Editing a minibinder against a barstar domain protein

The target, a barstar (barnase inhibitor) domain-containing protein from Pseudomonadota: MKIGKRVKIDFSKIKTLDDFYTELSNLFGFPDFFGRNINALIDCFFSLRYPQDEMTKIHVTDSEYLLIELYHFSLATNEIKETLIVTIENVSFKCKEKGQEPSIVLLLK

The starting design, an 86-residue minibinder: MYKLILFSGDEPKIVFSTDDKEEIKKTALKYLKENSGNEEVEIAVSVSLSDSPGGYLVIDLNTGPSNNKNENMTDEEFDKKLEKVQ

Here is the predicted structure of the unmutated complex.
């Protein structure tokens, strides 16, 4: 399985959970109705392989994954870290339920 | 479970797996030295974040404190990178 897309998140510039949701919304092009909560984030990230859902502007195929590079991750609050990690775990579980490999890999820089 | 991963371009390859933290550290530091000077290879360790399916957190061992390649990582630097996710 290959890297289909590579994005970077610099946590030194992200102070609050609300800042984190804003950064992700800008980076991934989430819709205006994005609920800014973990369930909404899971739905948006799961849609990476479903461009017809129009929940993101970034997509990968079933044979690709999104690589998220995490810069200065140790500076993120515990709330931000937990939000990201739990989100990726849930997206990966939903992929497994469909017989698919994980769509997102976190790379700690 | 720890997995040692070599990235060559966009193609990741698992080259070693162990449950032993000291074994993955020793092997990772060996691979960093053996691949010294090879700018096309990134070396990383995959760490499981929870009991959910598969590890999806990967730690880049080549990137040093100032985003420069670190081909001569010390035991302490390895431990510090691993602690960033703990």
């Amino acid at each position: 399985m290959k890297i289909g897309k590579r994005v970077k998140i610099d946590f030194s510039k992200i102070k609050t959970l609300d800042d984190f949701y804003t950064e992700l919304s800008n980076l991934f092009g989430f819709p205006d109705f994005f609920g800014r909560n973990i369930n909404a984030l899971i739905d948006c990230f799961f849609s990476l392989r479903y461009p017809q859902d129009e929940m993101t502007k970034i997509h990968v195929t079933d044979s690709e994954y999104l690589l998220i590079e995490l810069y200065h991750f140790s500076l993120a609050t515990n709330e931000i870290k937990e939000t990201l990690i739990v989100t990726i775990e849930n997206v990966s579980f939903k992929c497994k339920e469909k017989g698919q490999e994980p769509s997102i890999v976190l790379l700690l820089k | 479970m720890y997995k040692l991963i070599l990235f060559s371009g966009d193609e990741p390859k698992i080259v070693f797996s162990t449950d032993d933290k000291e074994e993955i550290k020793k092997t990772a530091l060996k691979y960093l030295k053996e691949n010294s000077g090879n700018e096309e290879v990134e070396i990383a360790v995959s760490v499981s974040l929870s009991d959910s399916p598969g590890g999806y957190l990967v730690i880049d061992l080549n990137t040093g404190p100032s985003n420069n390649k670190n081909e001569n990582m010390t035991d302490e630097e390895f431990d510090k990178k691993l602690e960033k996710v703990q």

The site centres on the target's last strand, the hydrophobic run from Val105 to Leu108, followed by Lys109. The binder's fourth strand pairs with it through backbone hydrogen bonds from Tyr56, Val58 and Asp60. The binder loop carrying Leu49, Ser50 and Pro53 meets a target helix at Ile85, Glu89, Phe93 and Lys96, while the binder's first hairpin reaches target Ile3 and Tyr65.

All structures and binding outcomes here are computed predictions, not measurements. Each variant is made from, and compared with, the best design so far, called the working design.

The L49I, L57W, N67I variant's predicted affinity for the target decreases sharply, and no reliable bound pose emerges. In the working design, binder Leu49 rests on target Ile85, binder Leu57 lies against target Leu106, and the binder's loop residue Asn67 has no lasting contact. Tryptophan may be too bulky beside the paired strands, but its effect cannot be separated from the others.

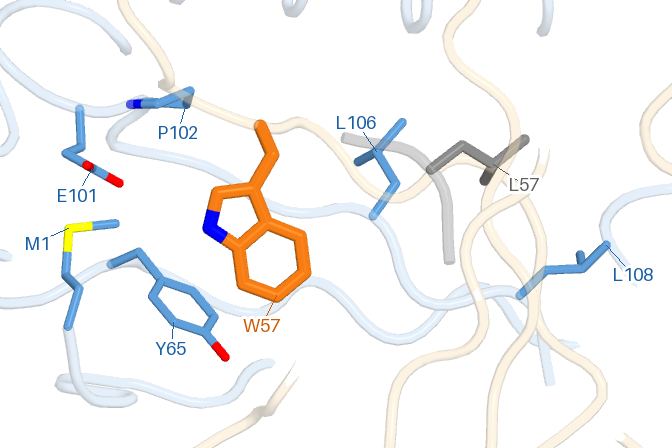
L57W laid onto the earlier design's pose near target Tyr65, Leu106 and Leu108, with the old side chain gray, the new one orange and target residues blue. Each close-up shows one of several predicted models, with close polar atoms joined by dashes; only those that persist from model to model count as bonds in the text.

Variant L49G, L57H, D60R on the binder; computed affinity drops far below the working design's, with no dependable pose. Two leucines that covered hydrophobic target residues are gone. The binder's Asp60 also formed a salt bridge with target Lys109, so arginine there plausibly turns attraction into repulsion.

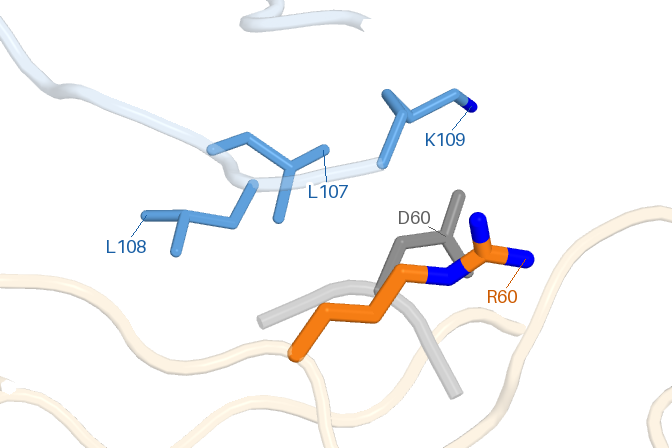
D60R with target Leu107, Leu108 and Lys109.

The V58H variant is predicted to bind the target far better, and it becomes the working design. Like valine, binder His58 sits against target Val105 and Leu107 and keeps the backbone bonds to Leu106 and Leu108. The differences appear elsewhere. Target Arg6 gains a backbone hydrogen bond from binder Gly9 and a salt bridge with binder Glu42, which also comes close to the like-charged target Glu69. Binder Tyr56 loses its backbone bond to target Leu106, and binder Leu57 loses its packing there. Histidine may seat the binder a little differently, though its own contacts do not explain the gain.

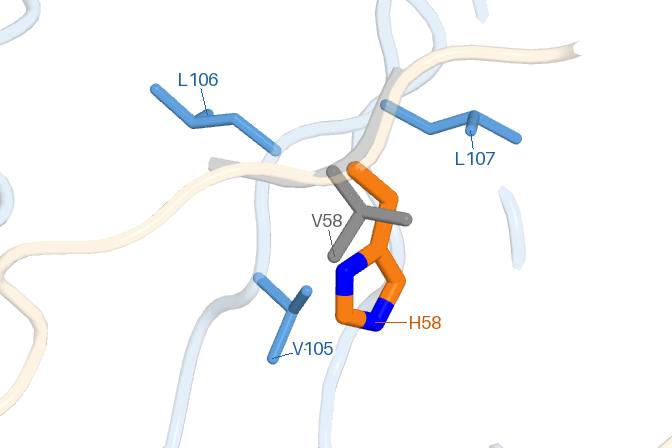
V58H with target Val105, Leu106 and Leu107.

After F7A, Y56M and I59R, the modelled affinity is much lower, and the binder cannot be placed with confidence. Binder Phe7 covered target Ile3, binder Tyr56 lay on target Val105, and binder Ile59 grazed target Leu107 and Leu108. Removing two aromatic rings and putting a charge beside leucines could each be costly on this nonpolar surface.

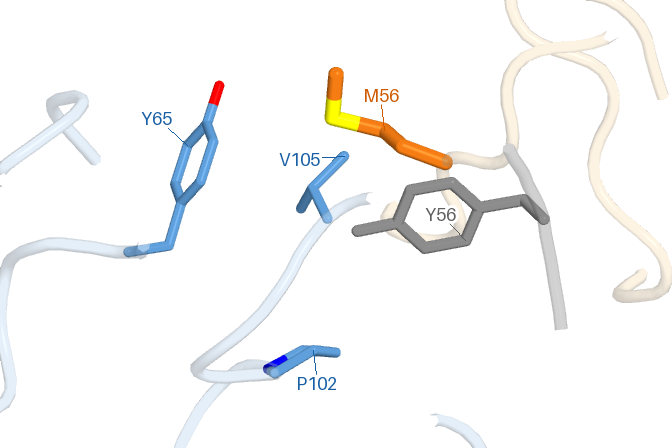
Y56M laid onto the earlier design's pose, with target Tyr65, Pro102 and Val105.

With E11K, H58V and P65L introduced, predicted affinity falls steeply and the pose becomes uncertain. The binder gives up its central histidine, acquires a positive charge near target Lys2, and loses the loop proline that rested on target Tyr71 and Lys109. Any of these could contribute.

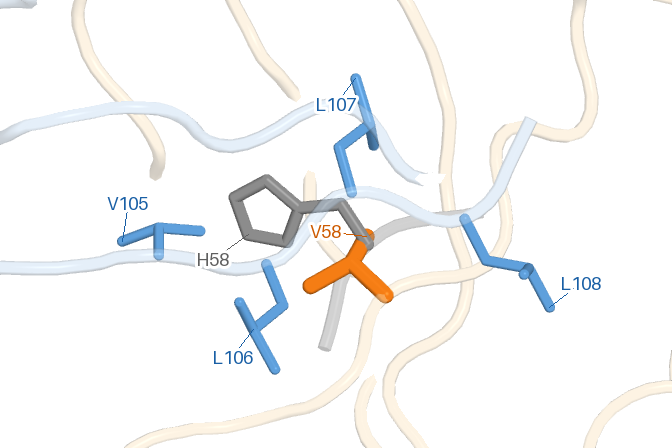
H58V with the target strand from Val105 to Leu108.

The P12I, G54Q, G64Q variant's computed affinity decreases greatly, leaving no well-defined complex. Binder Pro12 sat against target Tyr65. The two loop glycines only brushed the target, Gly54 at target Glu89, Ser92 and Pro102, and Gly64 at target Lys109. Glycine allows tight turns and close approaches that glutamine may not.

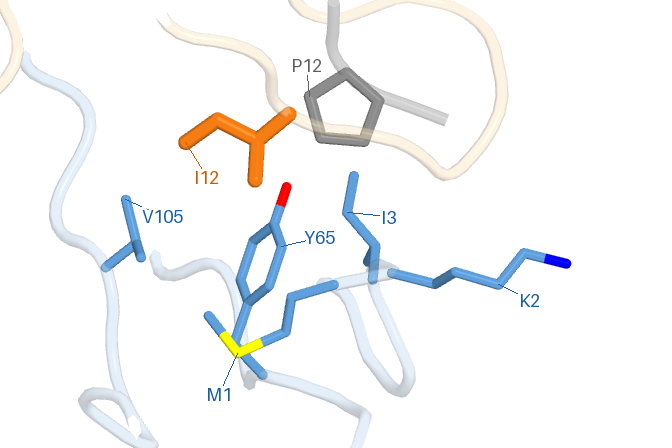
P12I with target Ile3, Tyr65 and Val105.

Variant G9W, P12E, P65E on the binder; expected affinity is far below the working design's. Binder Trp9 keeps the backbone bond to target Arg6, and binder Glu12 adds a hydrogen bond to target Tyr65 while still lying against it. Binder Glu65, however, abandons target Tyr71 and Lys109, and neighbouring Thr63 loses its bond to that lysine. Binder Pro53 leaves target Ser92, and binder Tyr56 leaves target Val105. These losses may outweigh new packing by binder Leu49 and Leu57.

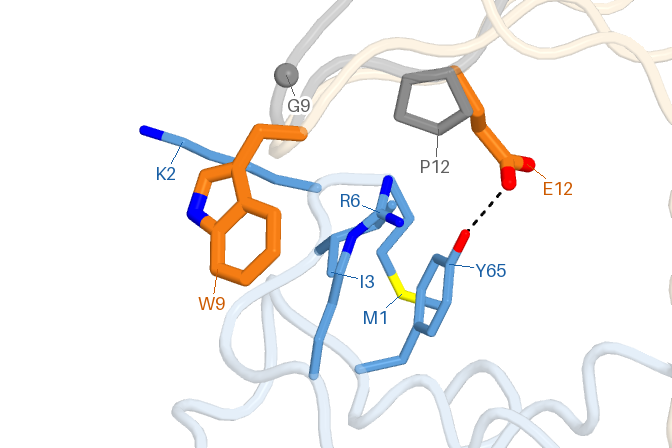
P12E and G9W with target Ile3, Arg6 and Tyr65.

The D10S, H58V, T63S variant is predicted to bind far worse, with no trustworthy pose. Binder Asp10 paired its backbone with target Ile3, and binder Thr63 hydrogen-bonded to target Lys109. Serine could in principle do either job, which casts suspicion on the loss of His58 without isolating it.

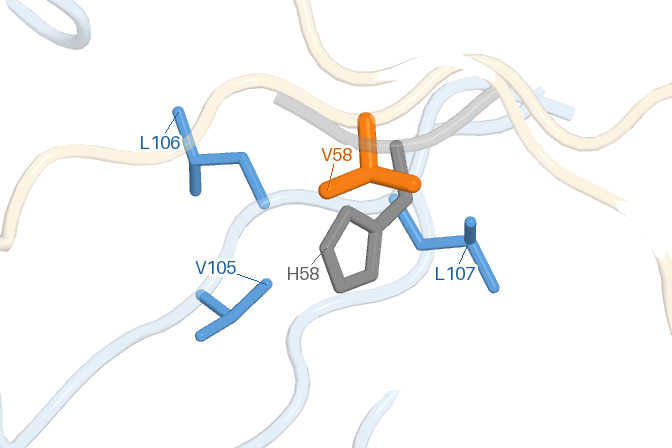
H58V with target Val105, Leu106 and Leu107.

After V85Y, modelled affinity is much lower. Valine, at the end of the binder's second helix, only skimmed target Leu108, whereas tyrosine packs against it. Binder Leu49 also reaches target Ile85, but binder Tyr56 shifts from target Val105 to Pro102, and binder Pro53 loses target Ser92. The large ring seems to gain its contact at the expense of the fit elsewhere.

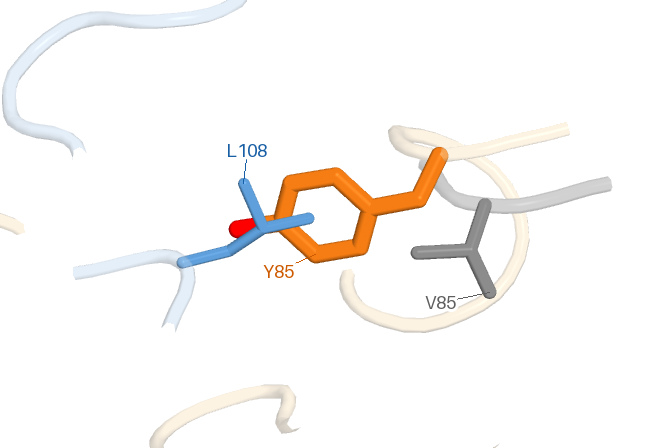
V85Y with target Leu108.

With H58A, I59W and T63D introduced, computed affinity falls a long way, and no clear binding mode remains. Alanine removes most of the side chain that met target Val105 and Leu107, and tryptophan may crowd the strand pairing next door. Aspartate might be expected to suit target Lys109, but any such benefit is hidden in this combination.

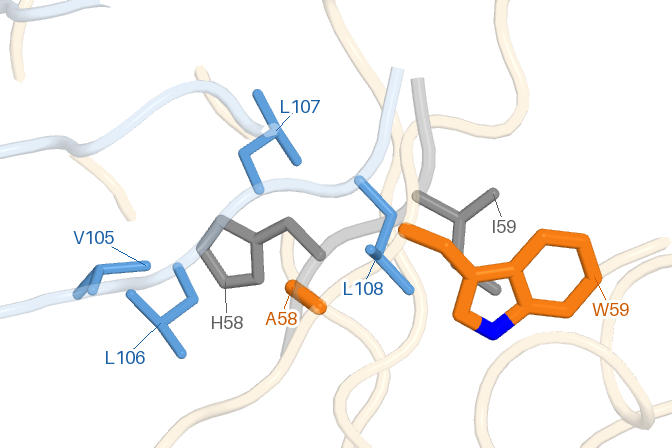
H58A and I59W with the target strand from Val105 to Leu108.

The D10S, P12E, H58V variant's predicted affinity decreases sharply, and its placement is unresolved. The edits alter the binder hairpin where it meets target Ile3 and Tyr65, and again remove the histidine. Each has appeared in an earlier unfavourable combination, so their shares remain unclear.

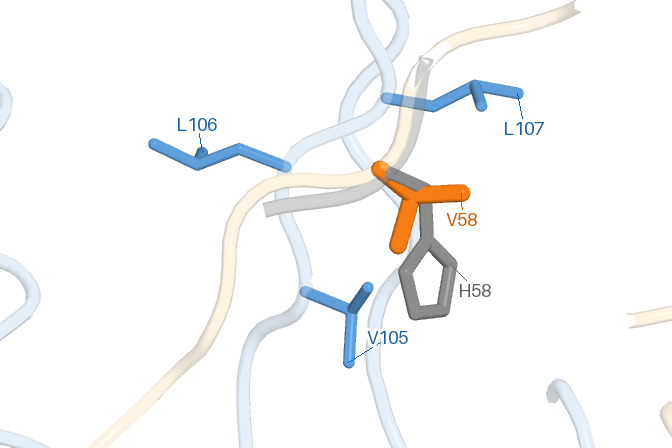
H58V beside target Val105, Leu106 and Leu107.

Variant F7E, P12M, H58F on the binder; modelled affinity is greatly reduced relative to the working design, without a reliable pose. Phenylalanine keeps a ring at binder position 58 but lacks histidine's polar nitrogens. The drop could equally come from placing glutamate against hydrophobic target Ile3, or from replacing the rigid proline at target Tyr65.

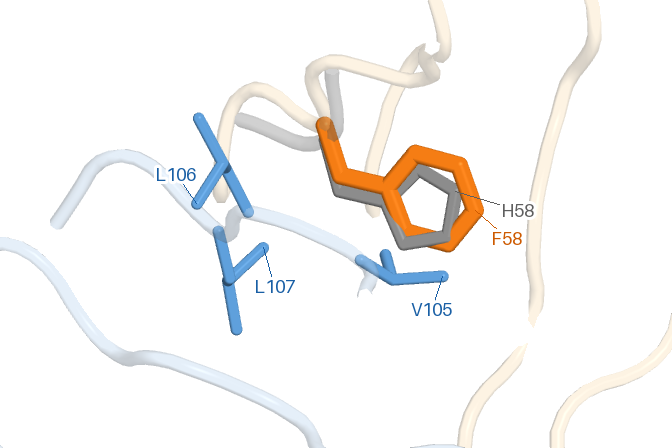
H58F with target Val105, Leu106 and Leu107.

The H58D variant is predicted to bind far worse. This single edit is enough to leave the complex undefined. Aspartate can offer the same backbone bonds as histidine, so the likely problem is its short, charged side chain beside target Val105 and Leu107.

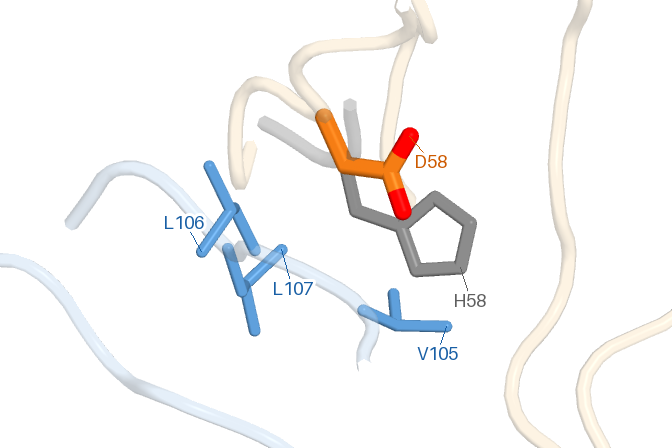
H58D with target Val105, Leu106 and Leu107.

After P53G, expected affinity is much lower. The binder's proline lay across Ser92, Phe93 and Lys96 of the target helix, while glycine only just reaches Lys96. Binder Leu49 and Ser52 find new contacts on that helix, but binder Tyr56, Thr63 and Pro65 lose theirs with target Val105, Lys109 and Tyr71, respectively. Proline probably supplies both a packing surface and loop stiffness.

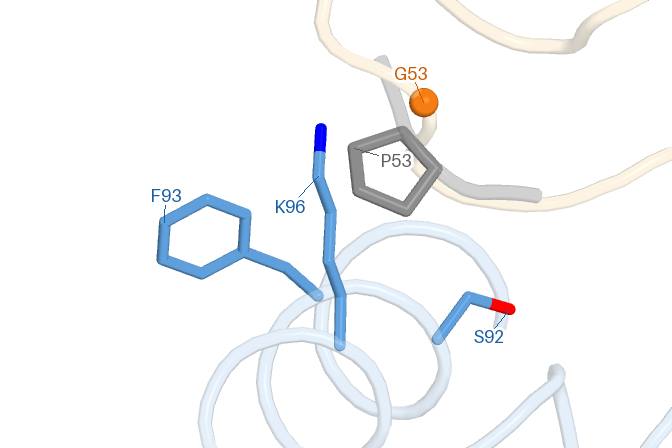
P53G with target Ser92, Phe93 and Lys96.

With T27E, E40D and K84Q introduced, predicted affinity rises, and all three edits join His58 in the working design. In the binder's second helix, Lys84 had no lasting contact, whereas Gln84 settles against target Leu108. Binder Asp10 gains a salt bridge with target Arg6, and binder Leu57 regains target Leu106. Neutral glutamine may suit a leucine neighbour better than lysine does. Binder positions 27, in the first helix, and 40, in a loop, make no steady contact before or after, but they could act indirectly, so the gain belongs to the set.

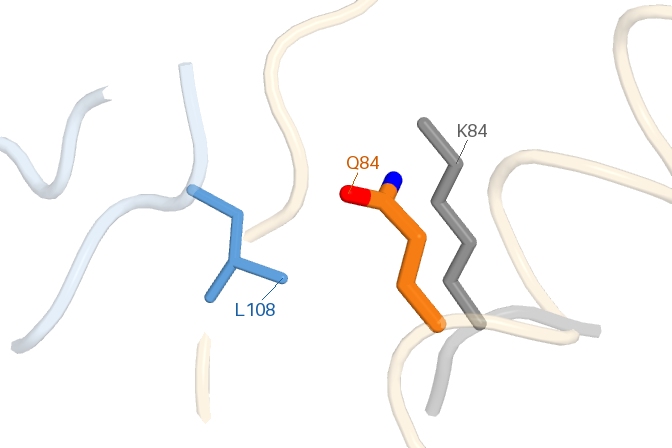
K84Q with target Leu108.

The I59V variant's computed affinity decreases greatly. Both side chains make only glancing contact with target Leu107 and Leu108. Farther away, binder Phe7 and Asp10 stop packing against target Ile3, and binder Gly9 loses its bond to target Arg6, although binder Asp10 picks up target Lys2 and binder Asp60 forms a salt bridge with target Lys109. Isoleucine's extra methyl group may help support the arrangement that presents the hairpin.

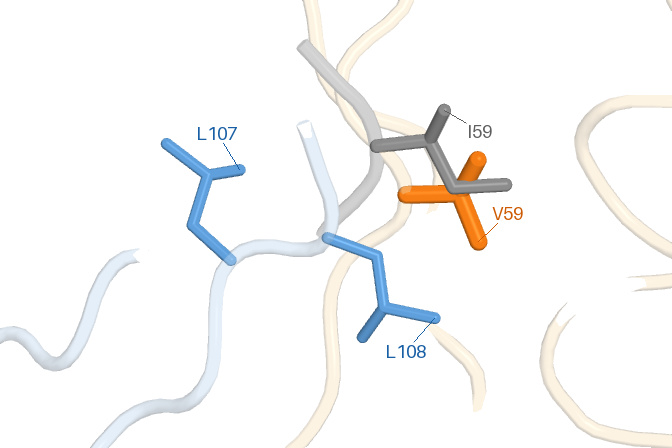
I59V with target Leu107 and Leu108.

Variant G54A on the binder; predicted affinity falls far below the working design's, and no convincing pose is found. Binder Gly54 passes lightly over target Ile88, Glu89, Ser92 and Pro102. That even a methyl group is costly suggests a lack of room or a backbone shape that favours glycine, consistent with the earlier variant containing G54Q.

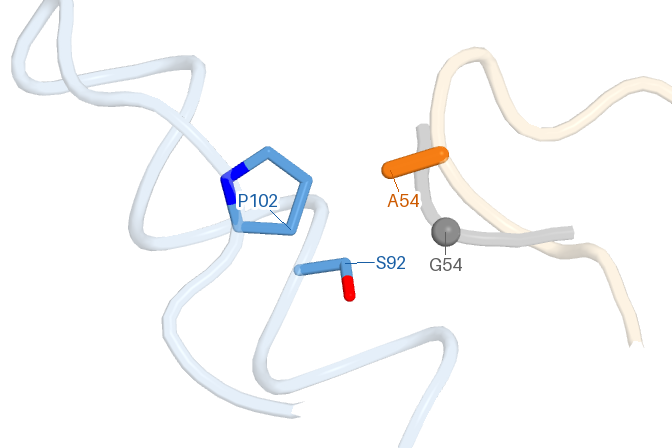
G54A with target Ser92 and Pro102.

The L49E variant is expected to bind far worse, and its position on the target is uncertain. Binder Leu49 makes only marginal contact with target Ile85, which hardly explains so large a loss. A charge may be unwelcome beside that hydrophobic residue, or leucine may help organise the binder's own loop.

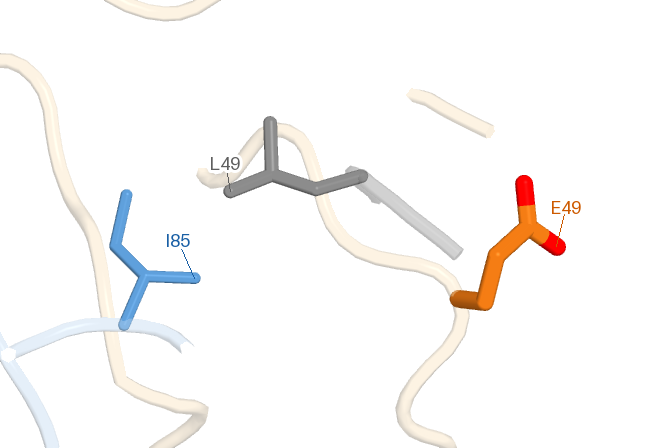
L49E laid onto the earlier design's pose, with target Ile85.

After H58V, modelled affinity is much lower, with no dependable pose. Made alone, the reversion shows that histidine still matters against target Val105 and Leu107 in the updated working design. Valine met those same residues in the starting design, so the contacts leave the preference unexplained.

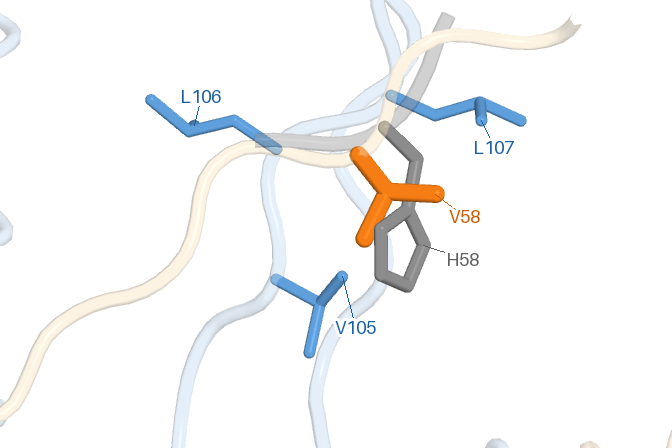
H58V next to target Val105, Leu106 and Leu107.

The best design overall carries T27E, E40D, V58H and K84Q. It has a confidently modelled interface and is predicted to bind far better than the start.

Its sequence: MYKLILFSGDEPKIVFSTDDKEEIKKEALKYLKENSGNEDVEIAVSVSLSDSPGGYLHIDLNTGPSNNKNENMTDEEFDKKLEQVQ

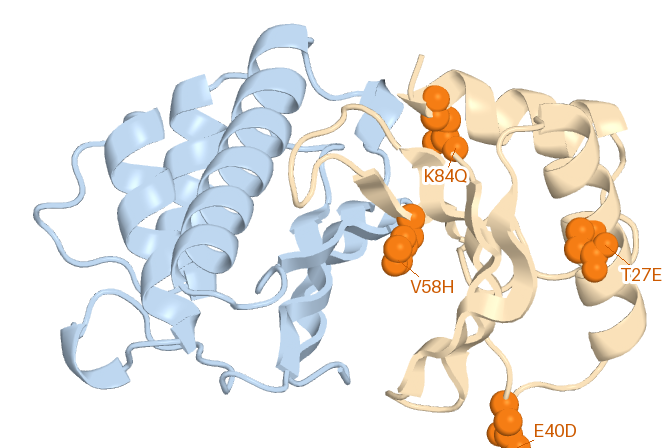
The whole final complex, with the target pale blue, the binder pale orange and the side chains that differ from the start as orange spheres.

Against this target, the predictions favour a binder strand that pairs with the backbone of target Leu106 and Leu108 through binder positions 58 and 60. Histidine at 58 is preferred to valine or aspartate, and isoleucine at 59 to valine, each shown by a single edit. Binder Tyr56, Leu57 and Asp60 cover the rest of this target segment, though they were changed only in combinations. Facing the target helix, the favoured binder loop has leucine at 49, rigid proline at 53 and glycine at 54, with Ser50 and Ser52 hydrogen-bonding to target Glu89.

Around that core, the favoured design puts binder Phe7 on target Ile3 and binder prolines 12 and 65 on target Tyr65 and Tyr71. Acidic binder Asp10 and Glu42 meet target Arg6, binder Glu42 and Thr63 meet target Lys109, and neutral binder Gln84 lies on target Leu108. The predictions disfavour acidic side chains at binder positions 49 and 58, a bulky ring at 85, and loss of the proline or glycine at 53 and 54. They also argue against treating lightly contacting positions as free to change, since one methyl group added at 54 or removed at 59 brings a large predicted loss.